# Nanobody variants against a DUF1840 protein

The target is a DUF1840 domain-containing protein from Pseudomonadota.

Target sequence: MLVKFISSETGELMMFAEVAHQLLAAVGKQGTVRGTFTVEEMLPAAKALKAAVERGEAPPSRDEEEESEKEKPVALGQRAWPFIDMLERTAQGGSRANIIWQATREF

Starting nanobody, numbered sequentially: QLQLVESGGGLVQAGGSLRLSCTASGSRGNSGWFRQGPGKEREFVAVIMAVGGSTYYVDSVKGRFTISRDNAKNTLYLQMNSLKSEDTAVYYCAAWIYVNGRFVTYWGKGTRVTVSS

Predicted complex (target, then binder):
Amino acid sequence: MLVKFISSETGELMMFAEVAHQLLAAVGKQGTVRGTFTVEEMLPAAKALKAAVERGEAPPSRDEEEESEKEKPVALGQRAWPFIDMLERTAQGGSRANIIWQATREF
Amino acid sequence: QLQLVESGGGLVQAGGSLRLSCTASGSRGNSGWFRQGPGKEREFVAVIMAVGGSTYYVDSVKGRFTISRDNAKNTLYLQMNSLKSEDTAVYYCAAWIYVNGRFVTYWGKGTRVTVSS
Repeated sequence: MLVKFISSETGELMMFAEVAHQLLAAVGKQGTVRGTFTVEEMLPAAKALKAAVERGEAPPSRDEEEESEKEKPVALGQRAWPFIDMLERTAQGGSRANIIWQATREF
Repeated sequence: QLQLVESGGGLVQAGGSLRLSCTASGSRGNSGWFRQGPGKEREFVAVIMAVGGSTYYVDSVKGRFTISRDNAKNTLYLQMNSLKSEDTAVYYCAAWIYVNGRFVTYWGKGTRVTVSS
């Protein structure tokens, strides 16, 4: 199952549900069918993810393109950096910027 | 399609230094270094953010490794000082860019670093 993250300022980022769950858990969010990051949540979330990646506390994760490239296993840090970039860029979009996610079921 | 080519790996004594390079075939976004040691999963090493140039490191290399870039040459560097045997790994360059509204990750083929005691 794929989870889609959509930024009002940049675009979309897709990942497998288990990777998305791990990223959301690292910032204190649950794998709901729909959810959001408000502007005030974005920089704190980016900071929390950076700290987790720097500690090496990365549960196993996969790039959605990496499923076909099984010879290059990846850690949470690889998927976290594009997501951190989305958080930080979207936070600069003003008070009406947001990020939402969408899934077909809870994850 | 972005292509990444690493170079600069080799055999070095513990306490020594090595500089890795990663040349890209075009512009890159955020980019960084990962490594995979014998029998281990690939781990994050260092990243430099495209906007602002902020750098981040895994705790085990802080103070010893420095990531930098030369945008005119499309080249990413990793200066590795005070090398330890546990730094022995294949080092991979990675870059993340938007393509048609989606993030795409590109990987190099890796360069081997062996630190002898």

All structures and outcomes here are computed rather than measured, and real binding may differ.

## Candidate 1: Y98V

Binder Y98 hydrogen-bonds to target T10 and rests against T10 and G11. What happens with valine there?

Prediction: A large loss, so the start remains the working design. No reliable binding pose emerges, perhaps because this sequence depends on the tyrosine's contacts.

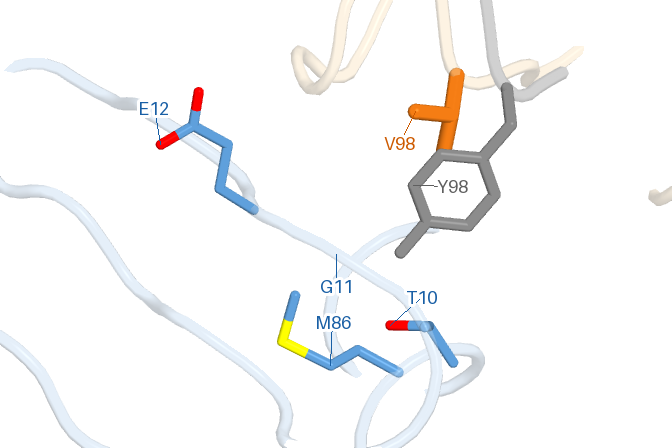
Y98V overlaid on the earlier pose, with the old side chain gray, the new one orange and target residues, including T10 and G11, blue. Only one of the repeated predictions is pictured each time, with dashes for its possible hydrogen bonds; the text follows the consensus of the predictions, so the two can differ.

## Candidate 2: G101N, F103M, T105R

Binder G101 pairs backbones with target E12, F103 touches target L13 and P82, and T105 grazes target Q78 and R79. What if all three change?

Prediction: Binding is predicted to be greatly impaired. The complex is uncertain, and no single mutation can be blamed.

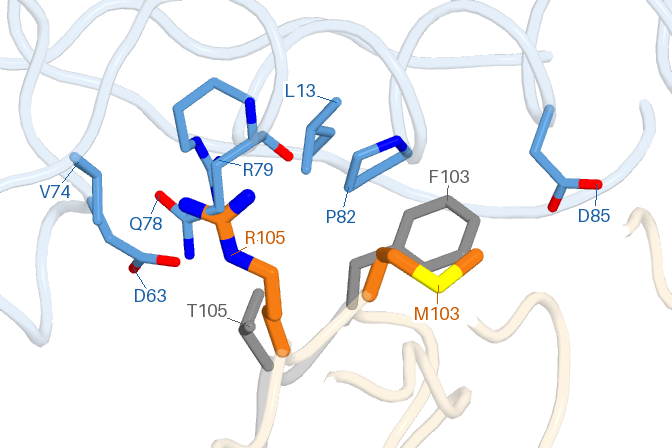
F103M and T105R overlaid on the earlier pose, near target L13, R79 and P82.

## Candidate 3: F103Y

Binder F103 lies against target L13 and P82. What does adding a hydroxyl do?

Prediction: A gain, and F103Y enters the working design. Y103 keeps both contacts and hydrogen-bonds to target D85 and, through its backbone, to E12. Tyrosine probably suits a hydrophobic patch with an acid at its edge.

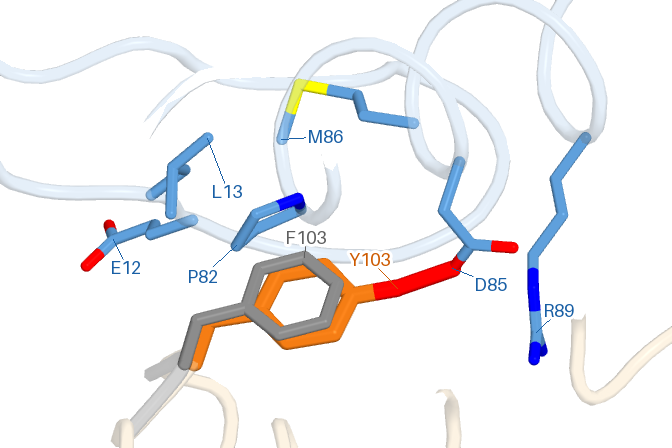
F103Y beside target E12, L13, P82 and D85.

## Candidate 4: Y56K, W96F, R102K

Binder Y56 contacts target K50, E54 and W81; W96 contacts target Q78, W81 and P82; and R102 forms a salt bridge with target E12. How does this trio fare?

Prediction: The effect is strongly negative, with no dependable pose. Putting lysine beside target K50 may cause repulsion, but that mutation is not tested alone.

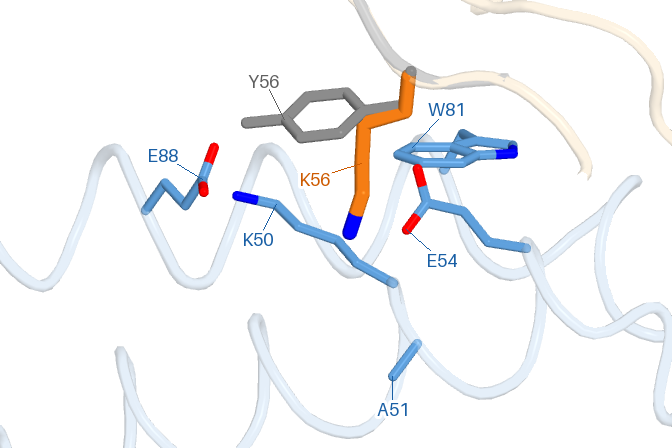
Y56K overlaid on the earlier pose, near target K50, E54 and W81.

## Candidate 5: N30S

Binder N30 sits against target D85. Does a shorter polar side chain matter?

Prediction: Essentially no change, so N30 stays. Serine hydrogen-bonds to D85, while binder W96 loses its bond to the target Q78 backbone, possibly an even trade.

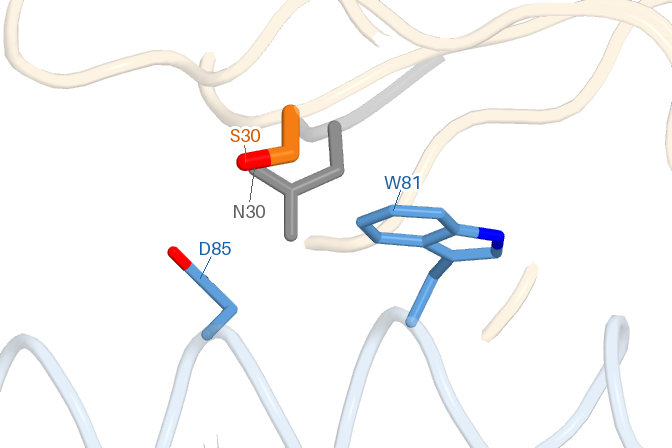
N30S beside target W81 and D85.

## Candidate 6: M49V

Binder M49 reaches W81 and D85 on a target helix. What follows from a shorter, branched residue?

Prediction: The mutation is predicted to impair binding. V49 makes no consistent target contact, suggesting that methionine's length is needed to span the gap.

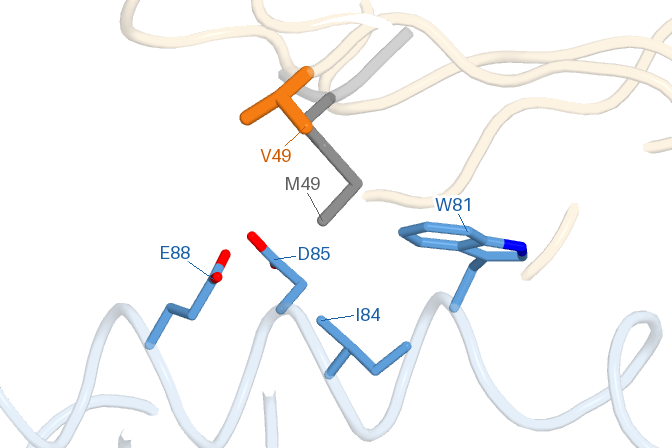
M49V beside target W81, I84 and D85.

## Candidate 7: Y98P

Binder Y98 now hydrogen-bonds to both T10 and G11 in a target loop. How does proline compare?

Prediction: The effect is about neutral, and Y98 stays. Proline touches only T10, but binder Y103 gains contacts with target T10 and the M86 backbone, which may compensate.

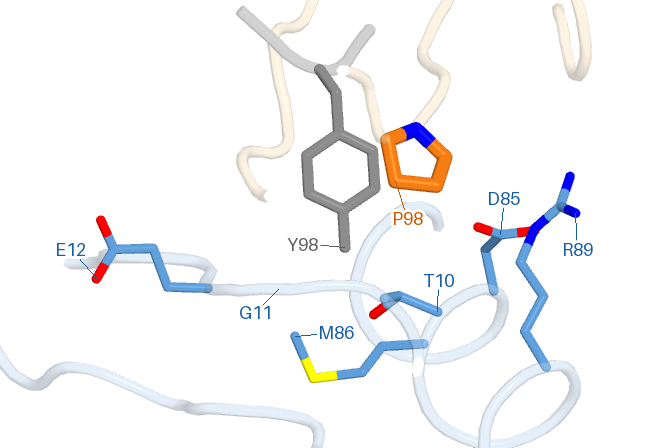
Y98P beside target T10, G11 and M86.

## Candidate 8: Y98R

What if binder Y98, lying along target T10 and G11, becomes arginine instead?

Prediction: A large loss. The nanobody cannot be placed reliably, so contacts offer no explanation, though a long, charged side chain may fit poorly here.

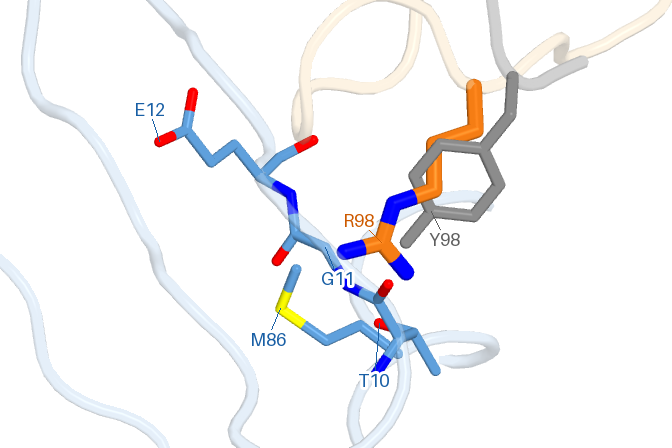
Y98R overlaid on the earlier pose, near target T10 and G11.

## Candidate 9: Y98V

Binder Y98 still bonds to target T10 and G11. What does valine do in the current working design?

Prediction: A large gain, and Y98V is carried forward. V98 touches target T10, binder Y103 adds packing and a hydrogen bond to T10, and binder F44 meets target E54. Only F103Y separates this sequence from candidate 1, so valine's effect depends on position 103. Plausibly, a compact neighbor lets Y103 take over the bond to T10 with a hydroxyl that phenylalanine lacks.

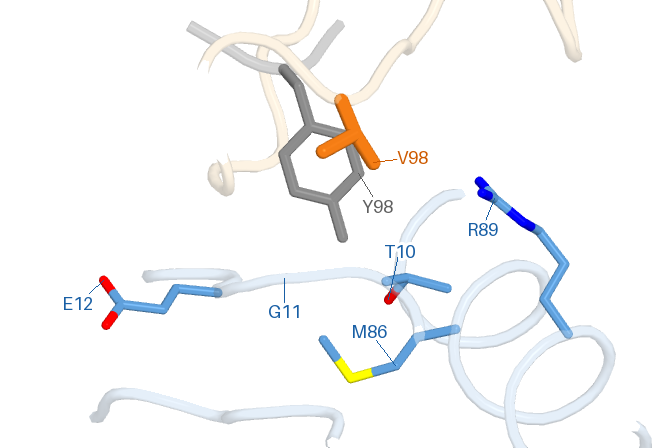
Y98V beside target T10, G11 and M86.

## Candidate 10: V98N, G101N, T105D

Binder V98 touches target T10, G101 pairs with the target E12 backbone, and T105 hydrogen-bonds to target R79. What comes of making all three more polar?

Prediction: The effect is strongly negative. N98 bonds to the target T10 backbone, N101 keeps its pairing, and D105 forms a salt bridge with R79, while binder F44 leaves target E54. These contacts do not readily explain the loss.

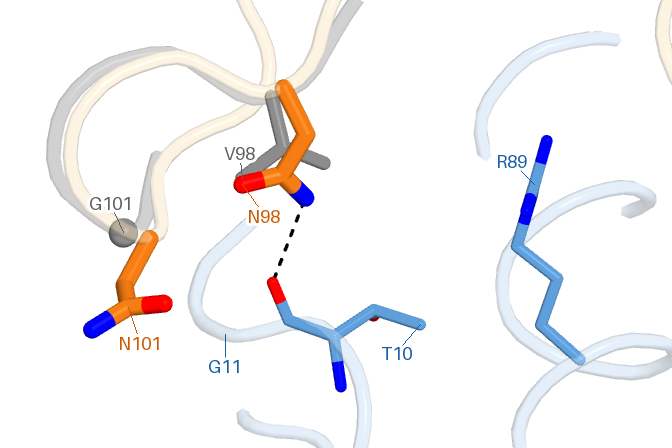
V98N and G101N near target T10, G11 and R89.

## Candidate 11: N30S, W96F, G101N

Binder N30 hydrogen-bonds to target D85, W96 covers target W81 and P82, and G101 pairs with target E12. What does this combination do?

Prediction: It is predicted to improve binding, and all three mutations join the working design. Those contacts persist, S30 also packs against D85, and binder M49 gains target I84 and D85. The smaller ring may let the helix settle closer, though no mutation can be credited individually.

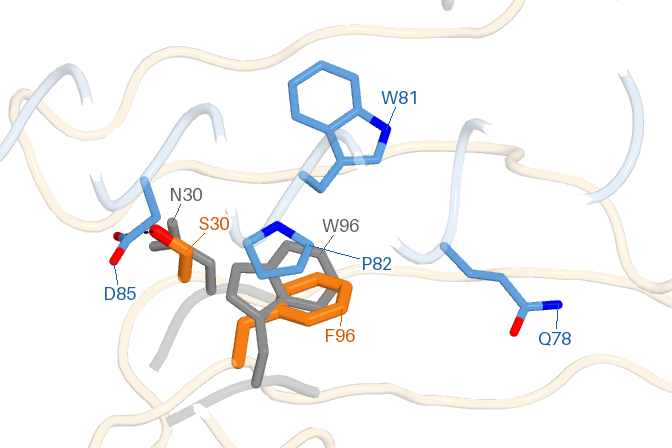
W96F and N30S beside target W81, P82 and D85.

## Candidate 12: Y103T

Binder Y103 now engages target T10, E12, L13, D85 and M86. How does threonine compare?

Prediction: A large loss. Only the E12 backbone bond and L13 contact survive, probably because threonine is too short to bridge the target's loop and helix.

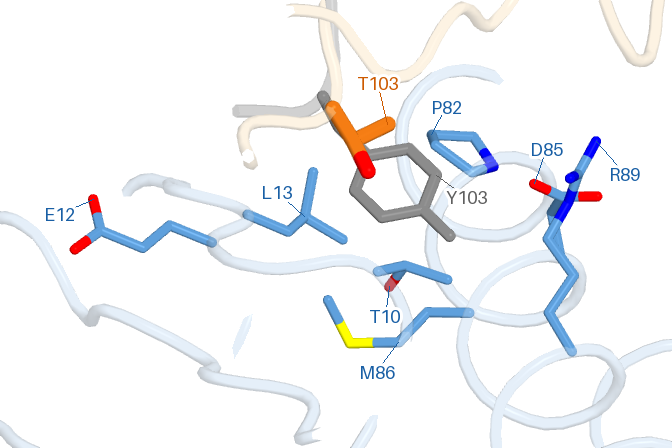
Y103T among target T10, E12, L13 and D85.

## Candidate 13: F96Y, N101Y, R102D

Binder F96 rests on target W81 and P82, while N101 and R102 hold target E12 by backbone pairing and a salt bridge. What do two tyrosines and an aspartate bring?

Prediction: Binding is predicted to be severely impaired, and no clear pose forms. D102 may repel E12, but the tyrosines could also contribute.

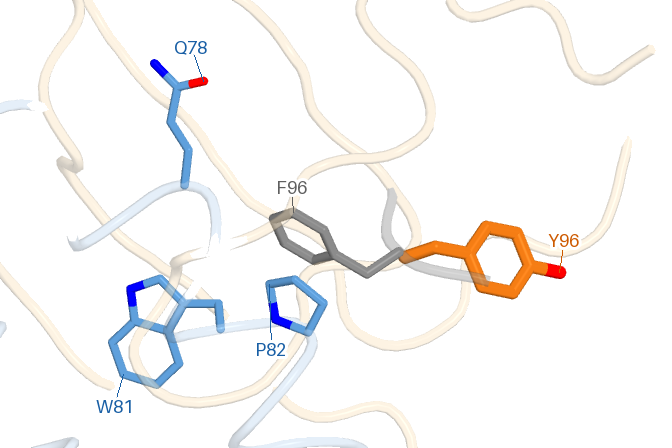
F96Y overlaid on the earlier pose, near target Q78, W81 and P82.

## Candidate 14: F96R, N101H, Y103E

Binder F96 meets target W81 and P82, N101 pairs with target E12, and Y103 links target T10 and D85. What happens when all three are replaced?

Prediction: A large loss, with no trustworthy pose. Burying charges where two rings sat is a plausible cause.

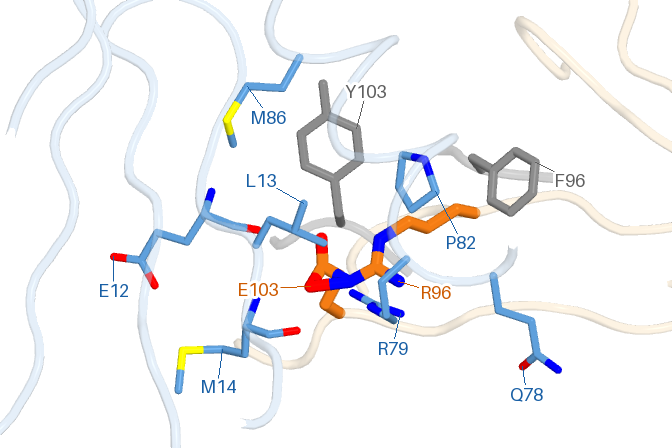
F96R and Y103E overlaid on the earlier pose, near target L13, Q78 and P82.

## Candidate 15: Y103E

Binder Y103 lies against target L13 and M86 and bonds to D85. What does glutamate do on its own?

Prediction: The effect is strongly negative, and this mutation alone leaves the pose unresolved. Glutamate likely sacrifices ring packing while repelling target E12 and D85.

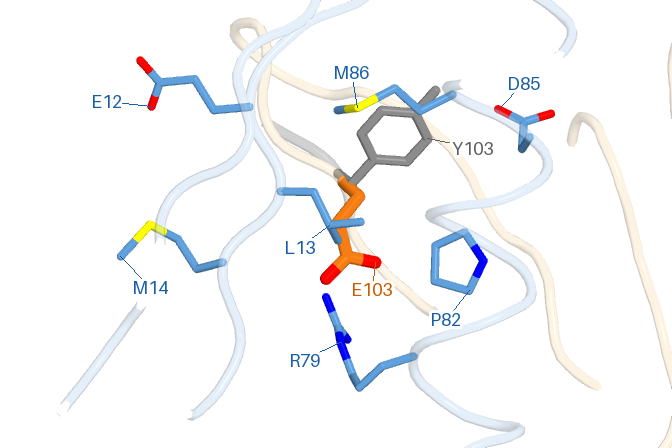
Y103E overlaid on the earlier pose, near target E12, L13 and D85.

## Candidate 16: F96M

Binder F96 presses on target W81 and P82. What about a flexible hydrophobic chain?

Prediction: A loss. M96 keeps both partners and adds target D85, but binder F44 and M49 lose W81 as F34 gains it. A rigid ring may organize this cluster better.

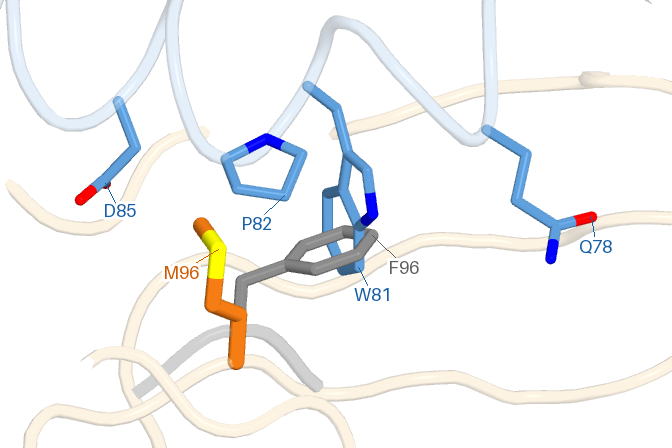
F96M beside target W81, P82 and D85.

## Candidate 17: V51K, Y103H, T105D

Binder V51 touches target E88, R89 and Q92, Y103 links target T10 and D85, and T105 brushes target R79. How do these replacements fare?

Prediction: A large loss, despite a salt bridge from D105 to R79. K51 only grazes Q92, and H103 keeps T10 but loses D85. Either lapse could contribute.

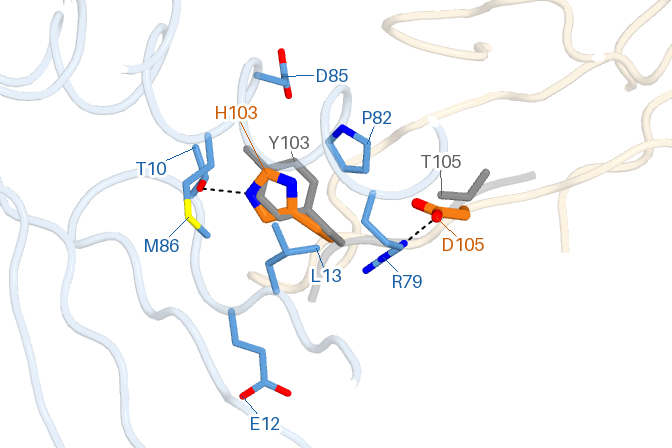
Y103H and T105D near target T10, R79 and D85.

## Candidate 18: Y56Q

Binder Y56 lies across target K50, E54 and W81 and hydrogen-bonds to K50. What changes with glutamine?

Prediction: Little difference, so Y56 stays. Q56 touches all three without the hydrogen bond, suggesting that packing matters more here.

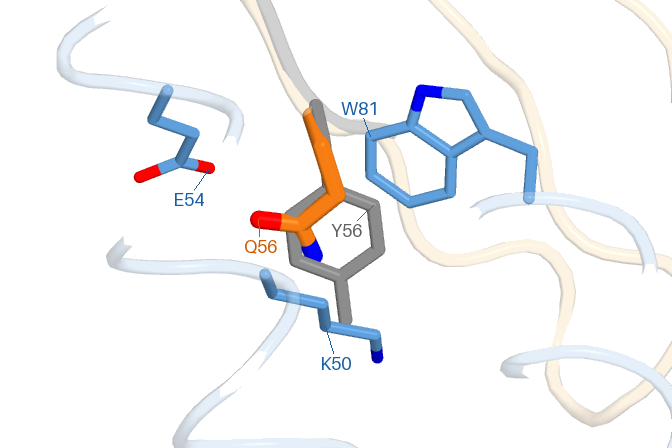
Y56Q beside target K50, E54 and W81.

## The final design

The best design overall carries N30S, W96F, Y98V, G101N and F103Y, a large predicted gain over the start.

Final sequence: QLQLVESGGGLVQAGGSLRLSCTASGSRGSSGWFRQGPGKEREFVAVIMAVGGSTYYVDSVKGRFTISRDNAKNTLYLQMNSLKSEDTAVYYCAAFIVVNNRYVTYWGKGTRVTVSS

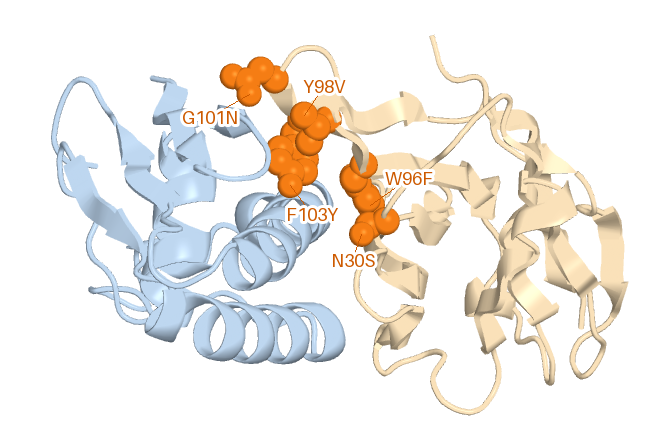
The final complex, with the target pale blue, the binder pale orange and side chains that differ from the start as orange spheres.

## What does this target want?

The predictions favor tyrosine at binder position 103, packing against target L13 and M86 while bonding to T10 and D85. With that tyrosine present, they prefer compact valine at 98. Binder N101 and R102 hold target E12 through backbone pairing and a salt bridge.

Around target W81, they favor an aromatic ring at binder position 96 and a long hydrophobic chain at 49, alongside F44 and V47. Binder V51 covers the same helix near target E88 and R89. Binder position 30 accepts serine or asparagine, and 56 accepts tyrosine or glutamine.

The predictions argue against shortening M49, methionine at 96, arginine at 98, and a small or acidic residue at 103. Both combinations containing D105 also fare poorly, so a new salt bridge is no assurance of better predicted binding.